# Reading a nanobody interface on a DsrE-like protein, mutation by mutation

Target, a DsrE-like protein (possibly one domain of it): MKLLIRLHTPTEMASYEGCALALTLATFGHEVQLYLDAPVFGFLMQPNSRLQGMIQALELYDMPPAWLPDDVFSGWIAGMLPTDLATQLVLIPEEVNLQVFEQILTF

Starting nanobody (VHH): DVQLQASGGGSVQAGGSLRLSCVASQNVSTIPQMGWYRQVPGSQRERVALINRDTIYYAGSVEGRFTISRDNAKNSIYLQMNNLKPEDSAVYYCRAYNYGIYWGQGTQVTVSS

The two are predicted to dock like this:
Amino acid sequence: MKLLIRLHTPTEMASYEGCALALTLATFGHEVQLYLDAPVFGFLMQPNSRLQGMIQALELYDMPPAWLPDDVFSGWIAGMLPTDLATQLVLIPEEVNLQVFEQILTF
Amino acid sequence: DVQLQASGGGSVQAGGSLRLSCVASQNVSTIPQMGWYRQVPGSQRERVALINRDTIYYAGSVEGRFTISRDNAKNSIYLQMNNLKPEDSAVYYCRAYNYGIYWGQGTQVTVSS
């Protein structure tokens, strides 16, 4: 199954639940893409937050880098992060076809 | 689907150089993220060098010695490895992100003291 998990709700619990589901689904062999929307950037920038820990782990689970919105602010945020986080993030590619995802889940 | 063909591994003495090549089946200018990883048996795979859109990242242990580059005309990325050390010995893998994660086959690098 190909799934998009969007993190939007500005609470640590929601971001953690979305990431935990993403990792669990990937372990069962599903193709999972994370998308981090601007409301969660405060947790992304907070040292040792649960979100930082989950994003740093994406490579360990052979998951794709998480998407950020393709805008100047998101690029700036990514540029301020340490290497272990910045390498796990990419601005959402141009011409993404969301119809390839069988489900889109927002947290 | 991106198919990746890695080559260029081998044996060298410490202080030597090697150049790894990875040819992609698609235009590398359109692939959002490509890079080199390495693994020693019994250890976790380590990111060595990564091209993430317009930004290049290196592992601290290789910075200043390794150079990743992209040649769009040849649909390839390279890893120039200079001043090699025994701790650089590993299987090196090319990796691409393009809507999914794709790996090349490993190429062995062995550095003798």

Every structure and every binding outcome below comes from a prediction model; nothing was measured. Numbering simply runs along each chain as shown, not by an antibody scheme.

The site combines a helix end carrying Glu59, a loop from Asp62 to Pro65, a second helix with Thr83, Ala86 and Thr87, and a strand with Leu89 and Val90. It is mostly nonpolar, with acidic residues at its edges. In the starting design, CDR2 covers the second helix and the strand, while CDR3 covers the loop.

Each candidate is the current template plus the mutations named. It replaces the template only if its predicted binding is better.

## 1. Asn52Phe + Arg53Leu + Tyr97Phe

This candidate changes two CDR2 residues, Asn52Phe and Arg53Leu, and one in CDR3, Tyr97Phe. The modelled interaction gets much weaker, and the template stays. There, Asn52 hydrogen-bonds to the backbone of target Ala86 and Leu89, Arg53 rests on Val90, and Tyr97 hydrogen-bonds to target Gln33 and Trp67 while covering Pro64 and Pro65. The variant has no dependable predicted placement, so its new contacts can't be read. A likely factor is that Phe cannot replace the side-chain hydrogen bonds of Asn52 or Tyr97.

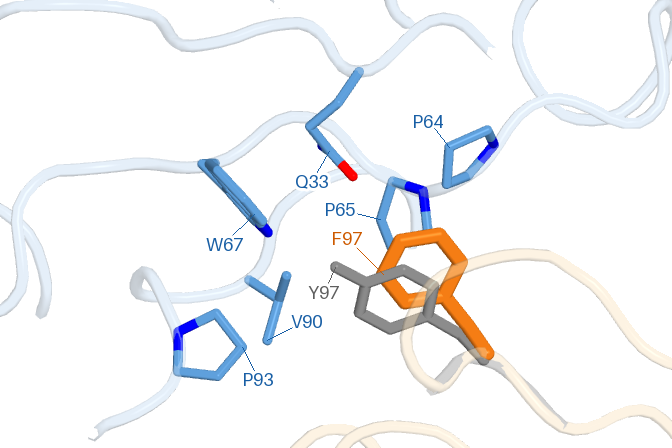
Tyr97Phe laid onto the earlier design's pose, old side chain gray and new one orange, with target residues including Gln33, Trp67, Pro64 and Pro65 in blue. Here and below, any dashes link polar atoms that lie close in one sampled model; the text follows the consensus of the predictions, so the two can differ.

## 2. Leu50Gln + Asn52Asp + Tyr97Ile

Here the mutations are Leu50Gln and Asn52Asp in CDR2, with Tyr97Ile in CDR3. Predicted binding is strongly reduced, so the template is kept. Leu50 sits against target Thr87, and the contacts of Asn52 and Tyr97 are those described above. Again the model cannot place the variant reliably. Ile at 97 has neither the hydroxyl nor the aromatic ring of Tyr, which probably hurts, but the three changes are not separated.

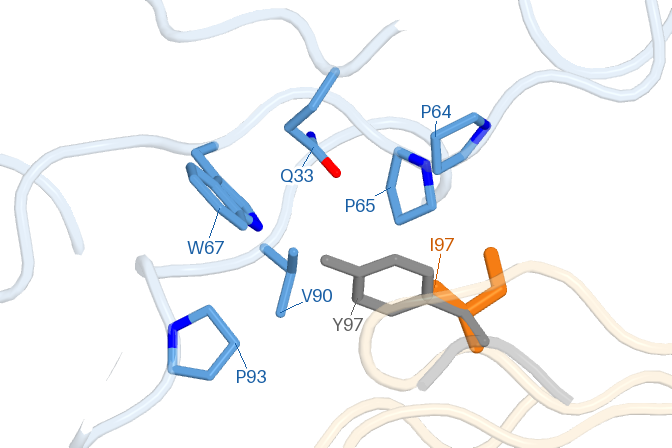
Tyr97Ile laid onto the earlier design's pose, beside target Gln33, Trp67, Pro64 and Pro65.

## 3. Pro32Lys + Tyr57Phe

Pro32Lys alters CDR1 and Tyr57Phe alters CDR2. The modelled interaction weakens by a large margin, and the template does not change. Pro32 only grazes target Val90 and Pro93, whereas Tyr57 lies across Thr83, Ala86 and Thr87. The variant's pose is too uncertain to show what replaces these contacts. Phe57 keeps the aromatic ring, so the more suspect change may be Lys32, which brings a charge next to nonpolar Val90 and Pro93.

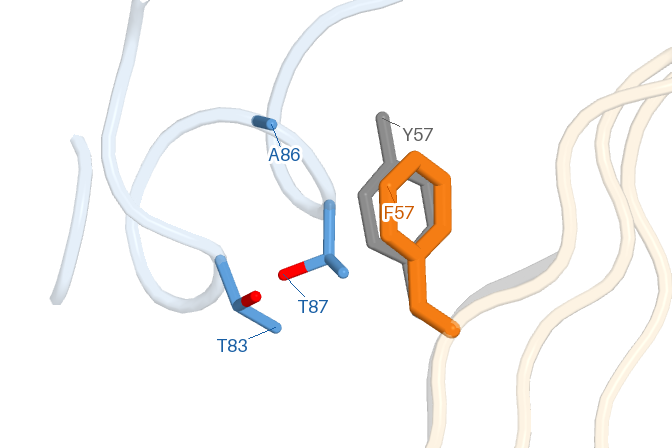
Tyr57Phe laid onto the earlier design's pose, with target Thr83, Ala86 and Thr87.

## 4. Leu50Ser + Tyr97Phe

With Leu50Ser in CDR2 and Tyr97Phe in CDR3, predicted binding is again much reduced; the template carries on unchanged. Leu50 gives nonpolar cover to target Thr87, and Tyr97 bonds to target Gln33 and Trp67. No trustworthy pose emerges for the pair. Ser is smaller and more polar than Leu, so it probably covers Thr87 less well, though Phe97 could account for just as much of the loss.

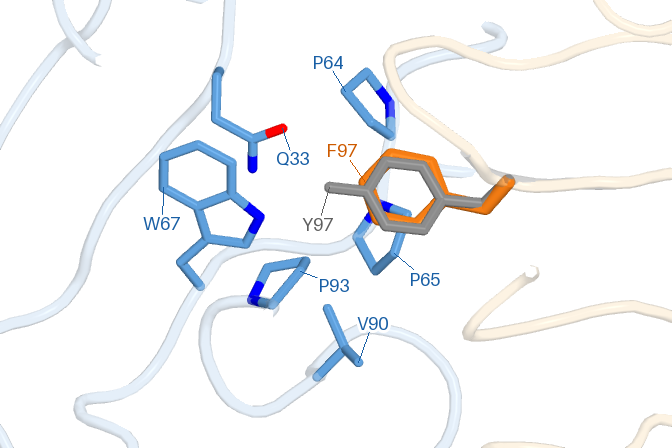
Tyr97Phe laid onto the earlier design's pose, near target Gln33, Trp67, Pro64 and Pro65.

## 5. Asn52Leu + Tyr57Lys

Both mutations, Asn52Leu and Tyr57Lys, fall in CDR2. The modelled interaction becomes far weaker, so neither is carried forward. In the template, Asn52 reaches the backbone of target Ala86 and Leu89, and Tyr57 covers Thr83, Ala86 and Thr87. The model gives no settled arrangement for the variant. Leu cannot hydrogen-bond through its side chain, a plausible cause, but Lys57 also removes an aromatic ring, and the two effects cannot be told apart.

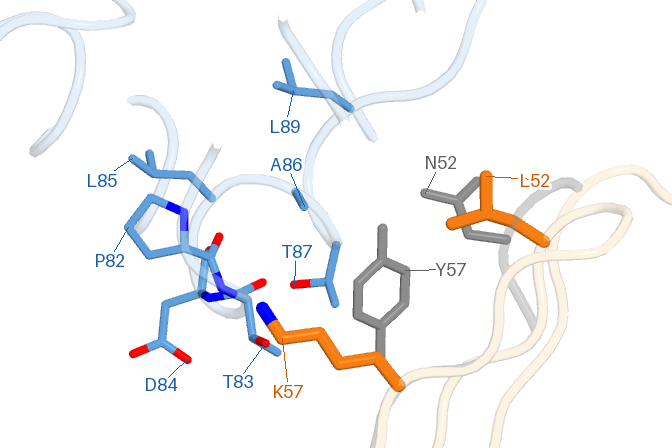
Asn52Leu and Tyr57Lys laid onto the earlier design's pose, with target residues including Thr83, Ala86, Thr87 and Leu89.

## 6. Asn52Thr + Arg53Val + Tyr97Leu

This candidate combines Asn52Thr, Arg53Val and Tyr97Leu. Predicted binding falls sharply, and the template is retained. Asn52 and Tyr97 supply hydrogen bonds to the target, while Arg53 lies against Val90. The variant's placement is unreliable, so the fate of each contact is unknown. One probable contributor is Leu97, which keeps some nonpolar bulk for Pro64 and Pro65 but cannot bond to target Gln33 or Trp67.

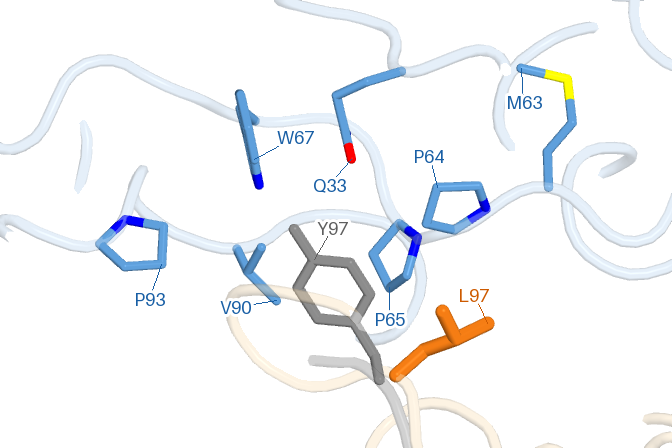
Tyr97Leu near target Gln33, Met63, Pro64, Pro65 and Trp67.

## 7. Ile31Tyr + Ile101Val

Ile31Tyr is in CDR1 and Ile101Val in CDR3. The modelled interaction is much weaker than the template's, and the template stays in place. Ile31 has no lasting contact with the target at this stage; Ile101 nestles against Asp62, Met63 and Pro64. Val is only slightly smaller than Ile, and no reliable pose is available for the variant. The contacts therefore do not explain so large a drop, nor show which mutation matters more.

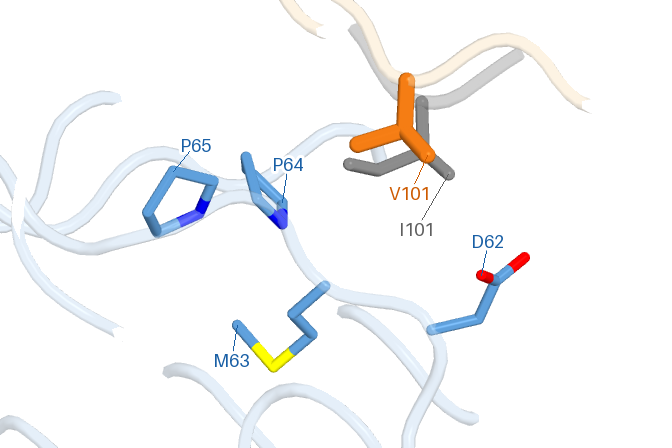
Ile101Val laid onto the earlier design's pose, beside target Asp62, Met63, Pro64 and Pro65.

## 8. Arg53Tyr + Ile101Lys

Arg53Tyr changes CDR2 and Ile101Lys changes CDR3. Predicted binding is greatly reduced, so the template is not updated. Arg53 lies along target Val90, and Ile101 fills in against Asp62, Met63 and Pro64. The variant's pose cannot be trusted. Lys could in principle attract Asp62, but it is probably a poor substitute for a nonpolar side chain beside Met63 and Pro64. Tyr53 may contribute too.

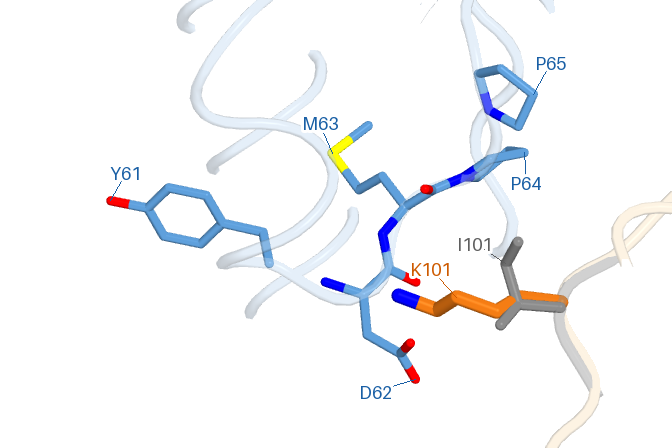
Ile101Lys laid onto the earlier design's pose, with target Tyr61, Asp62, Met63, Pro64 and Pro65.

## 9. Thr30Ser + Tyr99Phe

Thr30Ser is in CDR1 and Tyr99Phe in CDR3. Predicted binding is improved, and this candidate becomes the template. Residue 30 has no steady target contact before or after. Residue 99 rests against target Val96 in both designs. Phe drops a polar hydroxyl while keeping the ring, which may suit nonpolar Val96 better. That is a modest clue, since the listed contacts at these positions are unchanged and the mutations were not tried separately.

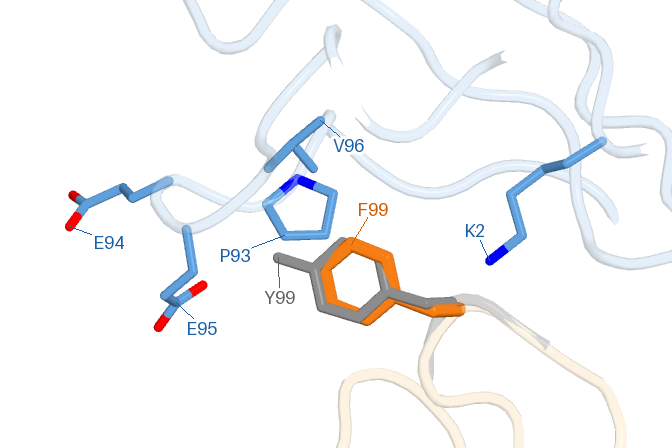
Tyr99Phe near target Lys2, Pro93, Glu94, Glu95 and Val96.

## 10. Tyr57Phe + Tyr97Arg + Asn98Tyr

Tyr57Phe in CDR2 joins Tyr97Arg and Asn98Tyr in CDR3. The modelled interaction gets stronger, and all three mutations enter the template.

The pose shifts. Tyr97 had bonded to target Gln33 and Trp67; Arg97 instead forms a salt bridge with Glu59, hydrogen-bonds to Gln88 and the backbone of Met63, and covers Pro64 and Pro65. Phe57 still covers Ala86 and Thr87 but no longer Thr83. Tyr98 makes only light contact with Asp62, Met63 and Pro64, where Asn98 had no steady contact.

Elsewhere, Arg95 gains a salt bridge with Glu59, Asn52 bonds to the backbone of Thr87, and Pro32 meets Pro65. In exchange, Tyr37 loses its packing on Glu59, and Arg47 loses its salt bridge to Glu59 and its bond to Thr87. Arg97's positive charge is a natural match for Glu59, which probably helps, though the gain belongs to the combination.

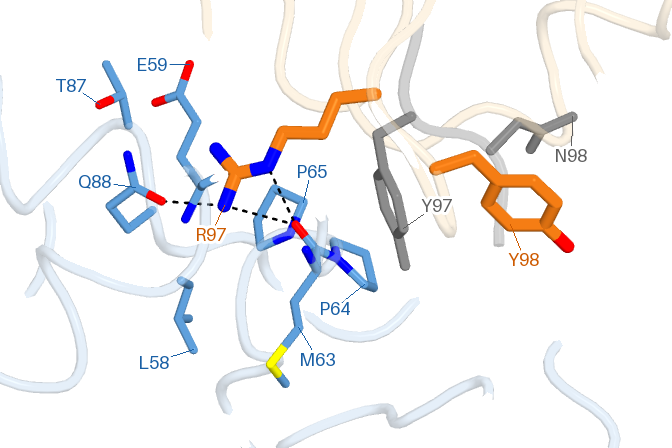
Tyr97Arg and Asn98Tyr near target Glu59, Met63, Pro64, Pro65, Thr87 and Gln88.

## 11. Arg95Phe + Arg97Lys

Both mutations, Arg95Phe and Arg97Lys, are in CDR3. Predicted binding drops a long way, and the template holds. Arg95 and Arg97 each form a salt bridge with target Glu59, and Arg97 also bonds to Gln88 and the backbone of Met63. The variant has no dependable pose. Lys97 keeps the positive charge, but Phe95 loses it, which probably weakens the pairing with Glu59.

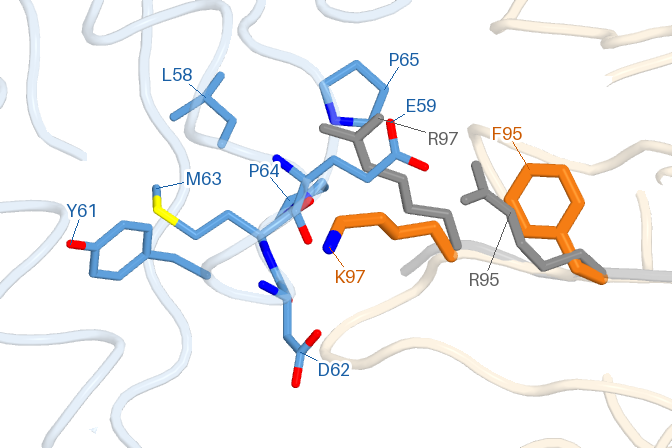
Arg95Phe and Arg97Lys laid onto the earlier design's pose, with target residues including Glu59, Asp62, Met63 and Pro64.

## 12. Arg97Thr + Phe99Asn + Gly100Ile

Three neighbours in CDR3 change: Arg97Thr, Phe99Asn and Gly100Ile. The modelled interaction weakens severely, so the template remains. Arg97 holds Glu59 as before. Phe99, since the pose shift, lies against target Lys2, Glu31, Val32 and Pro64, and Gly100 shares a backbone-to-backbone hydrogen bond with Asp62. What the variant does instead is unclear, as its pose is not reliable. Thr97 has no charge to offer Glu59, a likely part of the loss, with the other two changes unresolved.

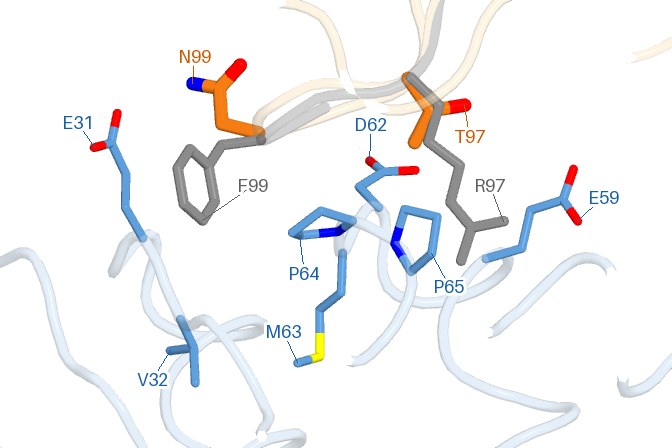
Arg97Thr and Phe99Asn laid onto the earlier design's pose, near target Glu31, Val32, Glu59, Met63 and Pro64.

## 13. Phe57Leu + Phe99Arg

Phe57Leu is in CDR2 and Phe99Arg in CDR3. Predicted binding is far poorer, and the template is kept. Phe57 covers target Ala86 and Thr87; Phe99 covers Lys2, Glu31, Val32 and Pro64. The model finds no convincing placement for the variant. Arg99 would bring a positive charge near Lys2, which may be unfavourable, although Glu31 is also close, so this explanation is tentative.

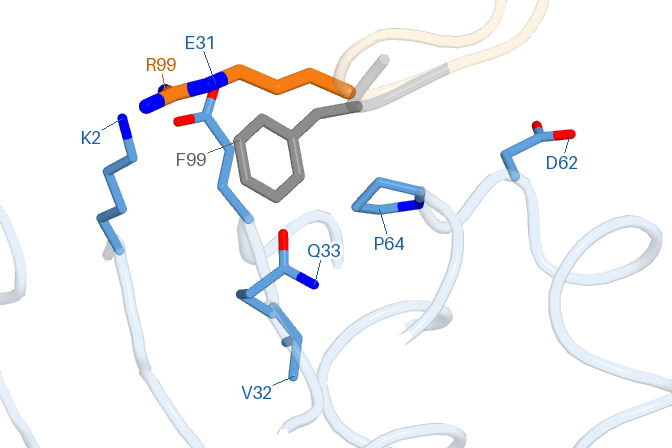
Phe99Arg laid onto the earlier design's pose, with target Lys2, Glu31, Val32, Gln33, Asp62 and Pro64.

## 14. Arg53Lys + Arg95Lys + Gly100Glu

Arg53Lys, Arg95Lys and Gly100Glu are made together. The modelled interaction is much weaker, and none of them is kept. This time the new contacts can be read. Lys53 forms a salt bridge with target Asp70, bonds to the backbone of Ile92 and covers Val90 and Leu91. Lys95 keeps its salt bridge with Glu59. Glu100, however, lies close to target Glu31, and Asn52 loses its bond to the backbone of Thr87. Repulsion between the two Glu residues is a reasonable suspect, since both Lys residues keep useful contacts.

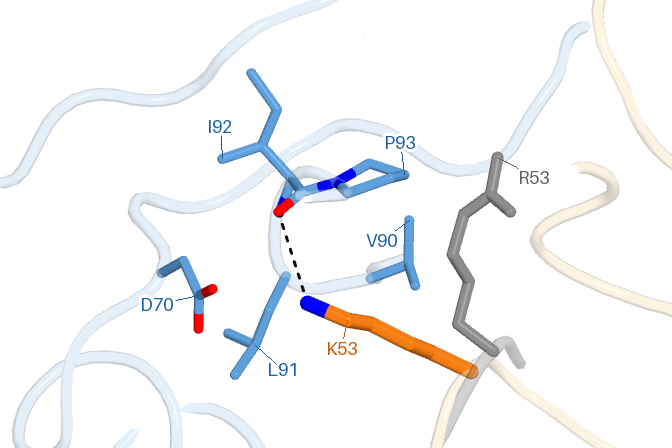
Arg53Lys near target Asp70, Val90, Leu91, Ile92 and Pro93.

## 15. Phe57Trp + Ile101Lys

Phe57Trp alters CDR2 and Ile101Lys alters CDR3. Predicted binding is heavily reduced; the template is unchanged. Trp57 touches target Thr83 and Thr87 but no longer Ala86, and Lys101 loses the contact Ile101 had with Asp62. Asn52 also loses its bonds to the backbone of Thr87 and Leu89. Arg47 regains a salt bridge with Glu59, which evidently does not compensate in the model. Trp is larger than Phe and may disturb the neighbouring CDR2 contacts, but Lys101 is not ruled out.

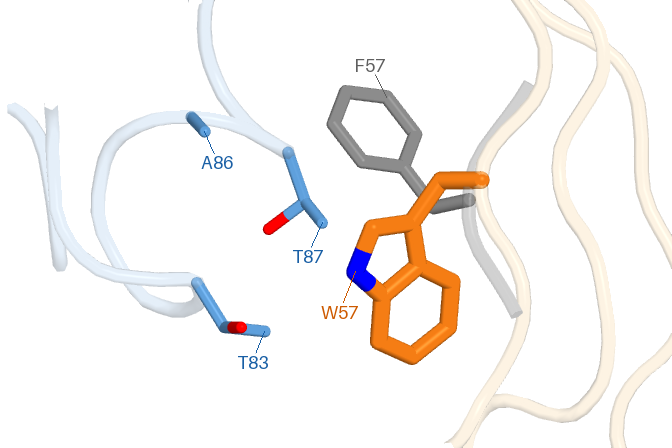
Phe57Trp near target Thr83, Ala86 and Thr87.

## 16. Gln33Tyr + Tyr98Leu

The binder's Gln33Tyr is in CDR1, and Tyr98Leu is in CDR3. The modelled interaction loses much of its strength, so the template stands. Binder Gln33 hydrogen-bonds to the backbone of target Thr87, whereas Tyr98 only skims Asp62, Met63 and Pro64. The variant's contacts cannot be read with confidence. Tyr is bulkier than Gln and may fit poorly at 33, but the contribution of Leu98 is unknown.

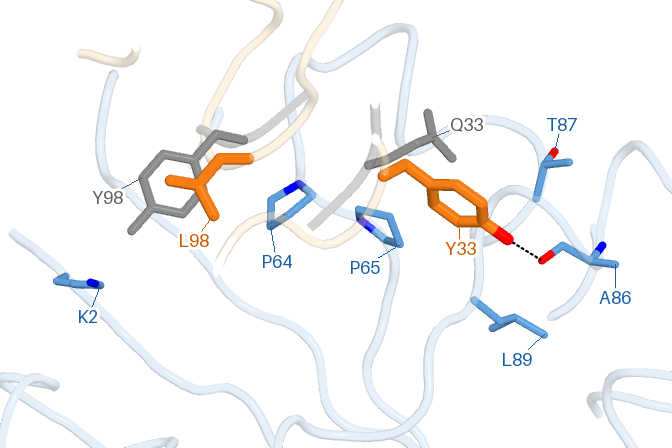
Gln33Tyr and Tyr98Leu, with target residues including Pro64, Pro65, Ala86, Thr87 and Leu89.

## 17. Arg97His + Tyr98Val

Two adjacent CDR3 residues change, Arg97His and Tyr98Val. Predicted binding is much reduced, and the template is carried on as it was. Arg97 makes the salt bridge with target Glu59 and the bonds to Gln88 and the backbone of Met63; Tyr98 adds only light contact. No dependable pose appears. His is usually mostly uncharged near neutral pH, so it is probably a weaker partner for Glu59, though Val98 may matter as well.

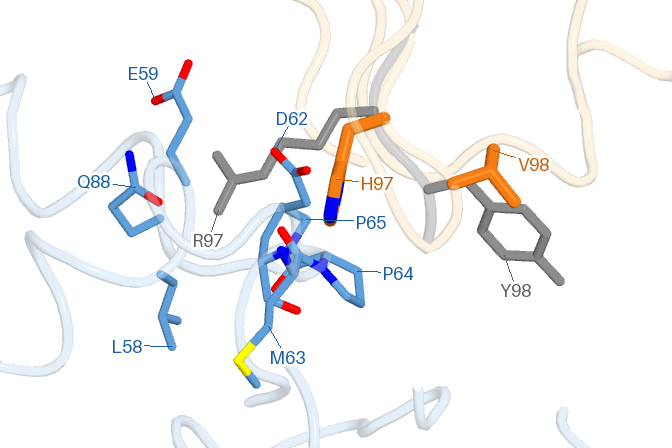
Arg97His and Tyr98Val laid onto the earlier design's pose, near target Glu59, Asp62, Met63, Pro64 and Gln88.

## 18. Pro32Ile + Ile56Thr

Pro32Ile is in CDR1 and Ile56Thr in CDR2. Predicted binding is improved, and the candidate becomes the template. Neither new side chain explains this directly: Ile32 gives up Pro32's contact with target Pro65, and residue 56 has no steady contact in either design. The gains are next door, where Ile31 now covers Pro93 and Glu95, and the backbone of Ser30 hydrogen-bonds to Glu95. Replacing Pro may let CDR1 settle differently, but the two mutations are not separated.

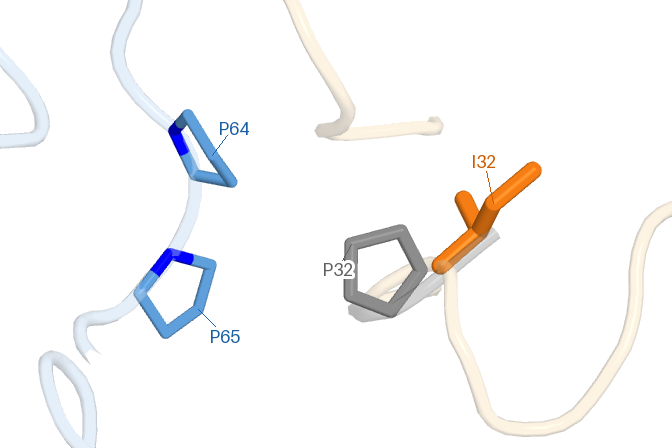
Pro32Ile near target Pro64 and Pro65.

## The best design and what the site wants

The last template is the best design overall, with predicted binding far better than the start: DVQLQASGGGSVQAGGSLRLSCVASQNVSSIIQMGWYRQVPGSQRERVALINRDTTFYAGSVEGRFTISRDNAKNSIYLQMNNLKPEDSAVYYCRARYFGIYWGQGTQVTVSS

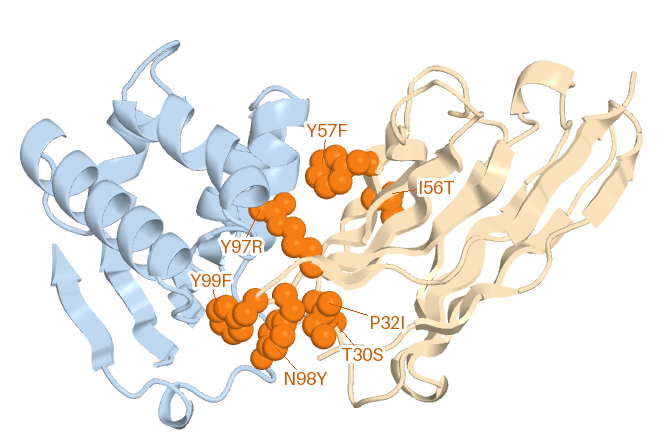
The whole final complex, target pale blue and binder pale orange, with side chains that differ from the start as orange spheres.

The predictions favor positive charge in CDR3 facing target Glu59. Arg95 and Arg97 both pair with it, and Arg97 also reaches Gln88 and the backbone of Met63. At 97, every other residue tried after Arg (Lys, Thr, His) comes with a large loss, always alongside another mutation. Charge alone may therefore not be enough.

Position 99 favors an aromatic, nonpolar side chain: Phe is in the improved designs, while Asn and Arg appear only in much weaker ones. Gly100 is best left alone, since Ile and Glu both accompany large losses, and an acidic residue there sits near target Glu31. Ile101 also looks worth keeping, although the reason is less clear.

In CDR2, Asn52 bonds to the backbone of Thr87 and Leu89, and none of its replacements (Phe, Asp, Leu, Thr) appears in an improved design. Leu50 offers nonpolar cover for Thr87, where the more polar Gln and Ser fare badly. Phe57 suits Ala86 and Thr87; Leu, Lys and Trp do not do well there. Arg53 pairs with Asp70 in the final model, and no substitute is favored, even Lys, which makes the same salt bridge.

In CDR1, binder Gln33 is worth keeping for its bond to the backbone of Thr87, and Ile31 for its cover of Pro93 and Glu95. Position 32 accepts Ile but not, in the one combination tried, Lys.

Nearly all these mutations were tested in groups, so each preference is a lead to test singly rather than a settled rule.